Interviewer: The target is a DUF600 family protein from Lachnospiraceae: MDEILFQSIFDELQEGLPEVWKKIVFYASYTEDSYGMKYYVDLGDGEYRDCYSIGNVTNIQLMRLFMNIDKCIAHVRVNLEKEIRWNVMTMIVDSSGSFRTEFDYSDKNEDFISYEKEWKCFYLK

The starting nanobody is: EVQLVESGGGLVQPGGSLRLSCAASGFTVRDALMSWVRQAPGKGLEWVSYITSYRGRKNYADSVKGRFTISRDNSKNTLYLQMNSLRAEDTASYYCARDVNDYGEGTVWGQGTLVTVSS

Modelled complex:
């Protein structure tokens, strides 16, 4: 179930979160043979910090976190029909426990730098 | 006994290329999550790239994405890191690792190979 997947992702993300946070935006991008993941945290001041800038976890702990999230996602994603096999997932969680997940199915990942810049402008307001 | 031996480091000019190798023994690289991790002088460990078991899904740190490529050759039981467009900030000791963050604390590290990018 998609709800089980999203709960599993959030459970892993909690290992990387500081004790106090207001909002998380999680980014996962998949191609044929690779993926990328990152998350951004608003601590309550309206500014998003990327996961590497918070200082609460080590770089290696972030690697482990992304590896574990991929194990959850890849199993589910590979079994999706081609028409609904997304290329980018954005998951937004606020401190109330509300989830929102959005998917991008477009094949615009050839220029991942430009895509990520536009993504940040749209989601990290 | 499980062993990982890195090679291919050296001195290179900015913009240059190197290929690192990690020869594995005691297990099959395809069966494990394999990683490259680096440590710049005076800094903490920074993961660079990893490739998952079997199907081989790859992930890259933002700092190397588009410049570095992880791969493996199962017939030679060897992991590779192709490093292109090298920059001074890529200067570090590079380590090959198996199964970072497994249940059994079964991470195996190599001895490392030094890469120096200097004009």

All structures and changes in binding here are predictions, not measurements.

What happens with T52V+N101R in the binder?

Designer: T52 in CDR2 only grazes target D70, as N101 in CDR3 does target R64. Computed binding goes down sharply, and no reliable pose emerges. The arginine may be repelled by R64, but either mutation could be responsible.

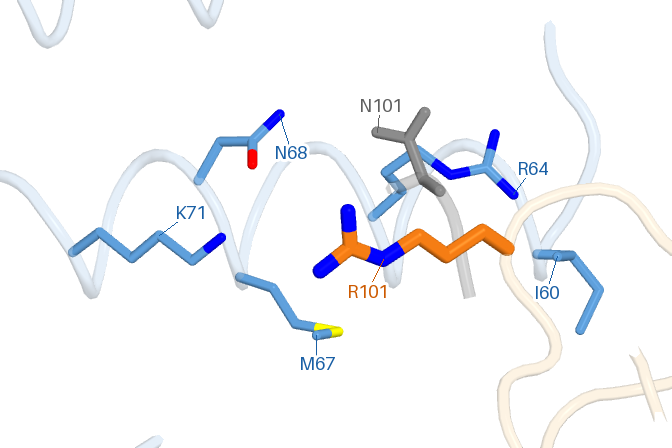
N101R near target R64, M67 and K71, with the old side chain gray, the new one orange and target residues blue. Throughout, dashed lines are the polar contacts of just the one model drawn; only those that persist from model to model count as bonds in the text.

Interviewer: What about N101W alone?

Designer: This changes the same glancing contact with target R64. It ranks lower than the starting design, and its placement is uncertain. Tryptophan may be too bulky here.

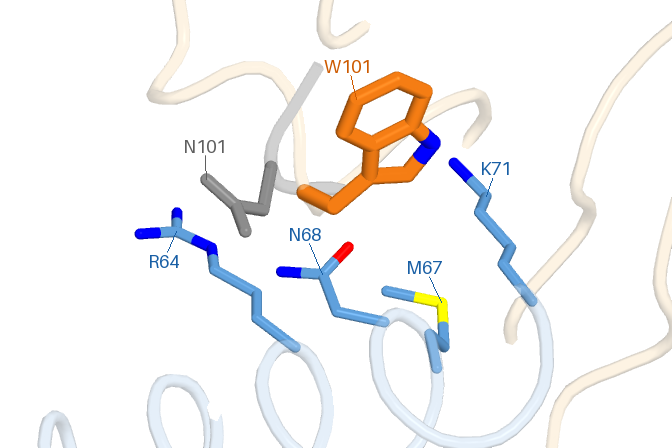
N101W near target R64, M67 and N68.

Interviewer: And N59D+N101K?

Designer: The binder's N59, in CDR2, rests against target Y35, while N101 brushes target R64. The pair is predicted to destabilize the complex greatly. Without a dependable pose, I can only suggest that a carboxylate suits the aromatic ring poorly, or that lysine repels R64.

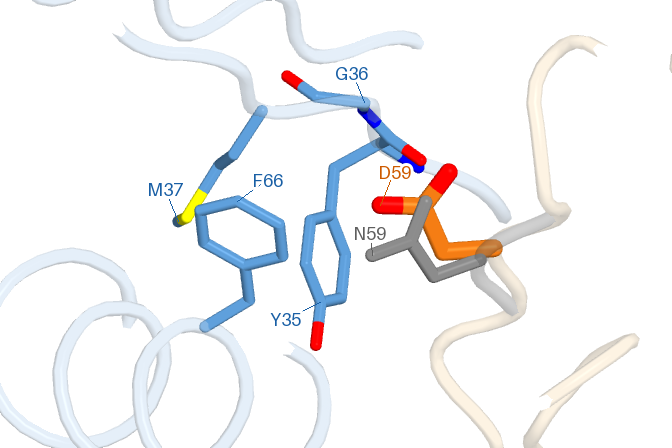
N59D overlaid on the earlier pose, near target Y35 and F66.

Interviewer: How does K58H fare?

Designer: K58 in CDR2 makes backbone-to-backbone hydrogen bonds with target D33 and Y35, forms a salt bridge with D33 and touches S34. Histidine ranks far lower, with no convincing pose. Shorter and mostly uncharged, it probably cannot replace lysine beside this acidic loop.

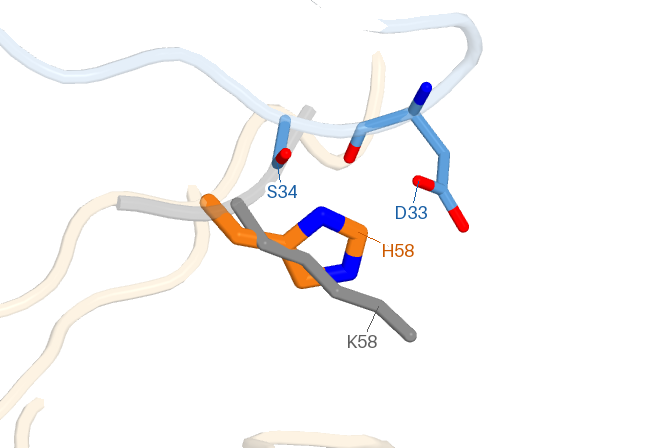
K58H beside target D33 and S34.

Interviewer: What does R57Q do next door?

Designer: R57 lies against target Y35, D70 and A74, forming a salt bridge with D70. The mutation is expected to hurt badly. The new contacts are unresolved, but glutamine gives up the charge and probably offers little nonpolar packing in return.

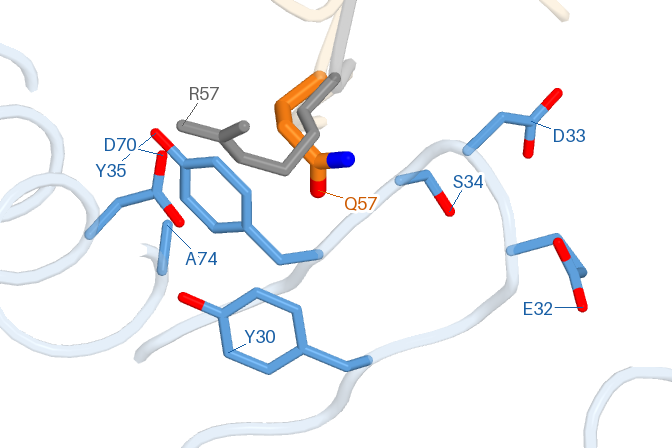
R57Q near target Y35, D70 and A74.

Interviewer: And K58L?

Designer: Leucine replaces the lysine that engages target D33, S34 and Y35. Computed binding goes far down, leaving no trustworthy pose. Leucine and histidine can both make backbone hydrogen bonds, so lysine's charge or reach seems to matter.

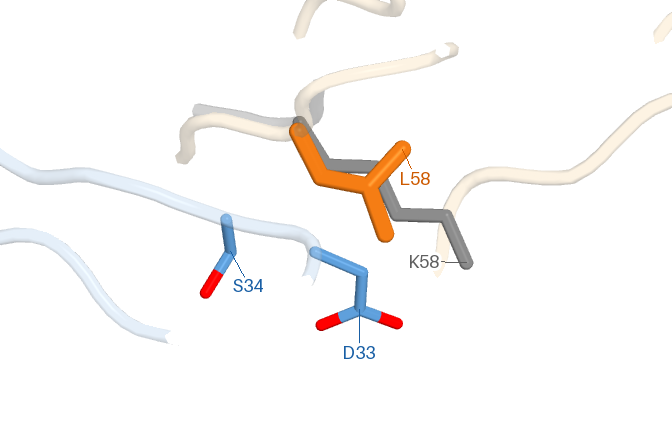
K58L overlaid on the earlier pose, beside target D33 and S34.

Interviewer: What comes of R57M+Y103D?

Designer: R57 has its contacts with target Y35, D70 and A74, while Y103 in CDR3 has no lasting partner. This variant ranks higher and becomes the incumbent, the design that further mutations build on.

M57 settles against target Y30, D33, S34 and Y35, and D103 still has no steady contact. Elsewhere, binder R55 gains a salt bridge with target D70, binder V100 a backbone hydrogen bond to target R64, and binder D102 a contact with target Q61. Flexible, nonpolar methionine plausibly suits the tyrosines better than glutamine does, while R55 takes over the charge pairing. Still, neither mutation can be credited alone.

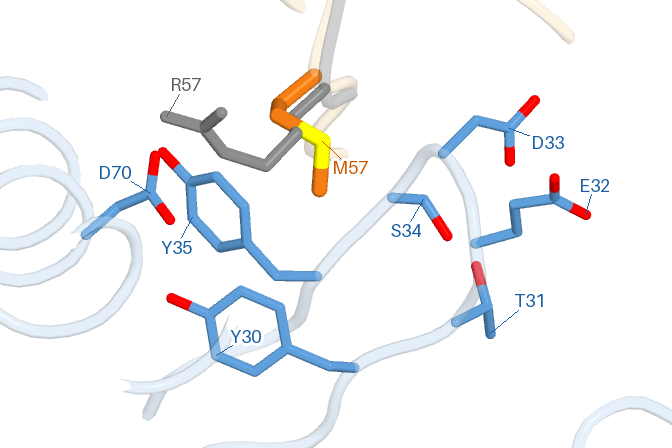
R57M among target Y30, D33, S34, Y35 and D70.

Interviewer: With both carried forward, what does G104F do?

Designer: G104 in CDR3 makes no consistent contact with the target. The variant ranks far below the incumbent. Phenylalanine finds no partner either, and binder K65, V100 and D102 lose their respective interactions with target F112, R64 and Q61. The effect looks indirect: the loop may need glycine's flexibility or small size.

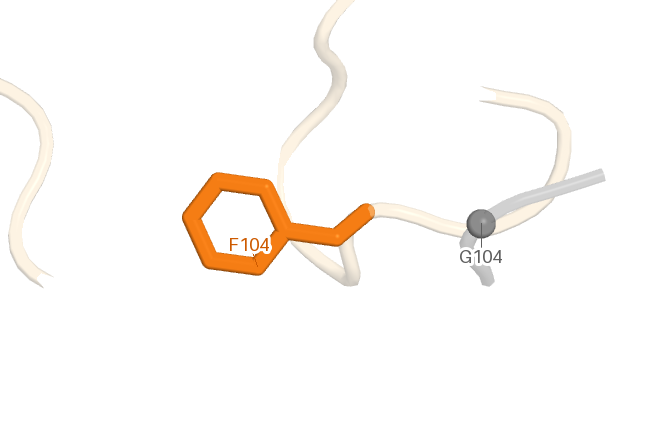
G104F with the old binder overlaid on the new pose and no target residue near enough to draw.

Interviewer: How about Y50M?

Designer: Y50 in CDR2 hydrogen-bonds to target Y35 and nestles against Y35, M63 and M67. Methionine is predicted to destabilize the complex severely. No clear pose results, perhaps because both the ring and its hydroxyl are gone.

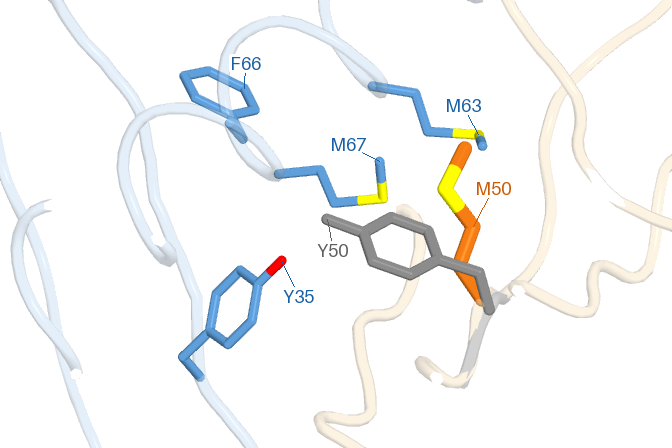
Y50M overlaid on the earlier pose, near target Y35, M63 and M67.

Interviewer: And M57K+K58I?

Designer: M57 covers target Y30 and D33 through Y35, while K58 supplies the backbone bonds and the salt bridge to target D33. Computed binding goes down steeply, and the binder's position is unclear. Losing K58 again is a likely cause, though lysine at 57 may also pack less well.

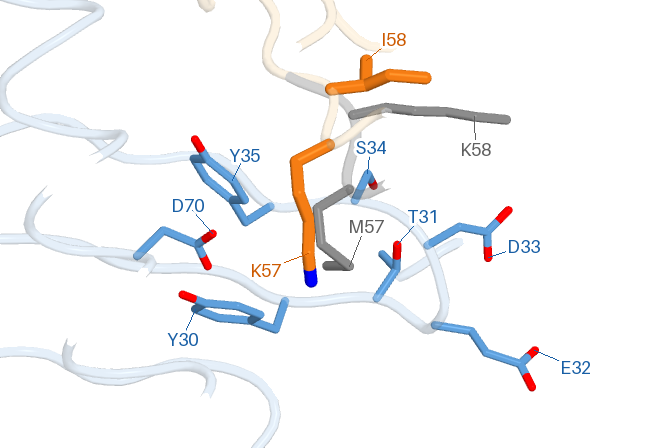
M57K+K58I near target Y30, D33, S34 and Y35.

Interviewer: What is the prediction for L33Y+T52K?

Designer: Binder L33 in CDR1 leans on target M67, which T52 now just brushes. Together the mutations are expected to hurt greatly. There is no reliable pose to inspect, but larger, more polar side chains may crowd that methionine.

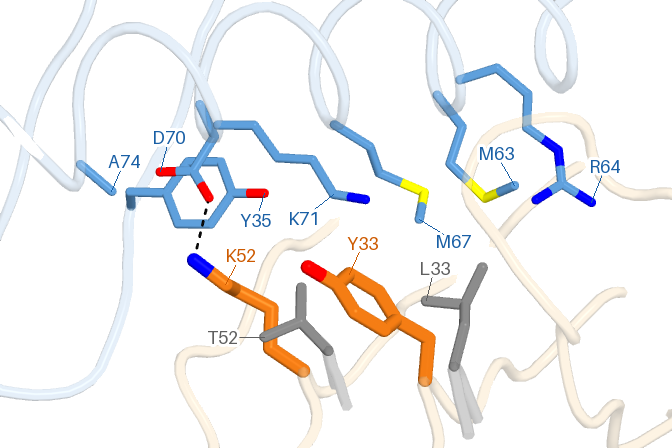
L33Y+T52K near target M63, M67 and D70.

Interviewer: Where does N59V land?

Designer: Binder N59 sits against target Y35. Valine is predicted to stabilize the complex, so it joins R57M+Y103D in the incumbent. It touches the same tyrosine, while binder K58 loses its contact with target S34, so the contacts alone don't explain the gain. A small nonpolar side chain may suit the ring better than an amide or carboxylate, which are costly to remove from water.

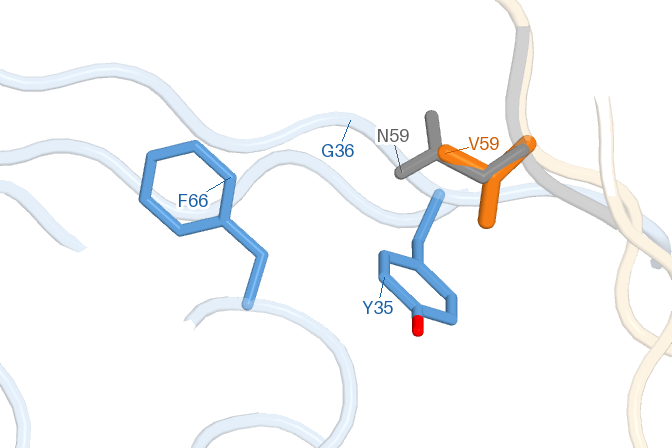
N59V near target Y35, G36 and F66.

Interviewer: What does S35L+Y50F do on that background?

Designer: Binder S35 in CDR1 skims target M63, and Y50 contacts target M63 and Y35, hydrogen-bonding to the latter. The variant ranks lower. L35 now presses against M63, and F50 against target Y35, M63 and M67, but the hydrogen bond is gone. The added packing may not repay that loss, although leucine could carry its own cost.

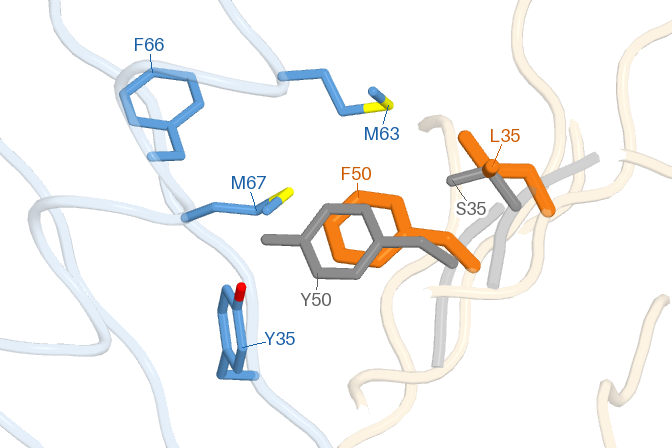
S35L+Y50F near target Y35, M63 and M67.

Interviewer: And A32S+G104F?

Designer: Neither A32 in CDR1 nor G104 keeps steady contact with the target. Computed binding goes down a long way, with no settled pose. Since G104F alone ranks far lower on the previous incumbent, it is the likelier cause.

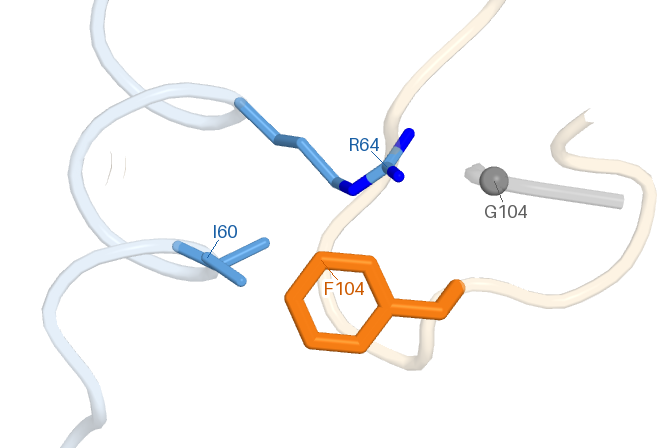
G104F overlaid on the earlier pose, near target I60 and R64.

Interviewer: What about Y50L+D99E?

Designer: Y50 holds its hydrogen bond to target Y35 and lies against Y35 and M63, while D99 in CDR3 has no regular target partner. This pair ranks far lower and cannot be placed with confidence. That fits a need for tyrosine at 50, though D99E may contribute.

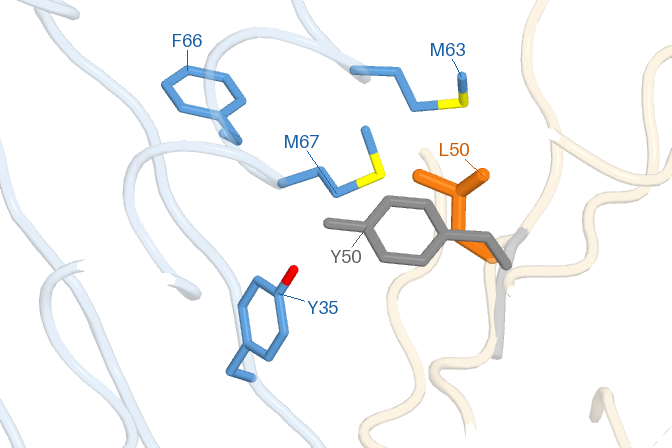
Y50L overlaid on the earlier pose, near target Y35, M63 and M67.

Interviewer: Which design is best overall?

Designer: The one carrying R57M+N59V+Y103D, which ranks far higher than the start and has a confidently predicted interface: EVQLVESGGGLVQPGGSLRLSCAASGFTVRDALMSWVRQAPGKGLEWVSYITSYRGMKVYADSVKGRFTISRDNSKNTLYLQMNSLRAEDTASYYCARDVNDDGEGTVWGQGTLVTVSS

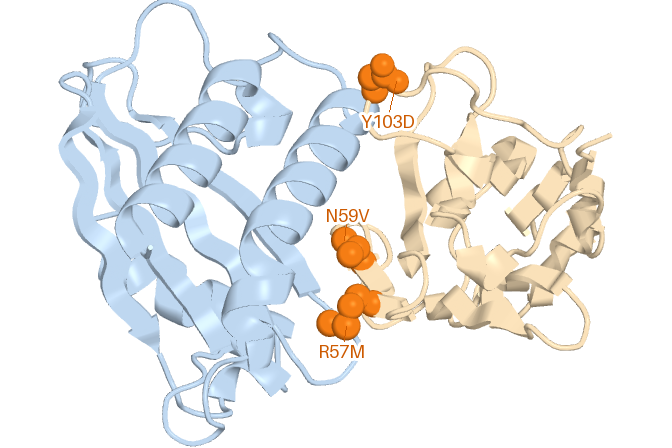
The whole final complex, with the target pale blue, the binder pale orange and side chains that differ from the start as orange spheres.

Interviewer: So what does this target want from a binder?

Designer: The predictions favor a CDR2 built around target Y35. That means tyrosine at binder position 50 for packing and a hydrogen bond, flexible nonpolar methionine at 57, and small nonpolar valine at 59. Lysine is favored at 58, where the backbone pairs with target D33 and Y35, even though its salt bridge is absent from the final model. Binder R55 supplies the positive charge for target D70.

Around that core, hydrophobic binder residues cover the target's helix: L33 meets target M67, and W47 meets target N59 and M63. In the framework, D62 pairs with target K38 and K65 lies against target F112.

The predictions argue against replacing binder Y50 or K58, and against glutamine at 57, tryptophan at 101 or phenylalanine at 104. Positive charge at 101, negative charge at 59 and larger residues at 33 and 52 also look unfavorable, though that evidence comes only from paired mutations.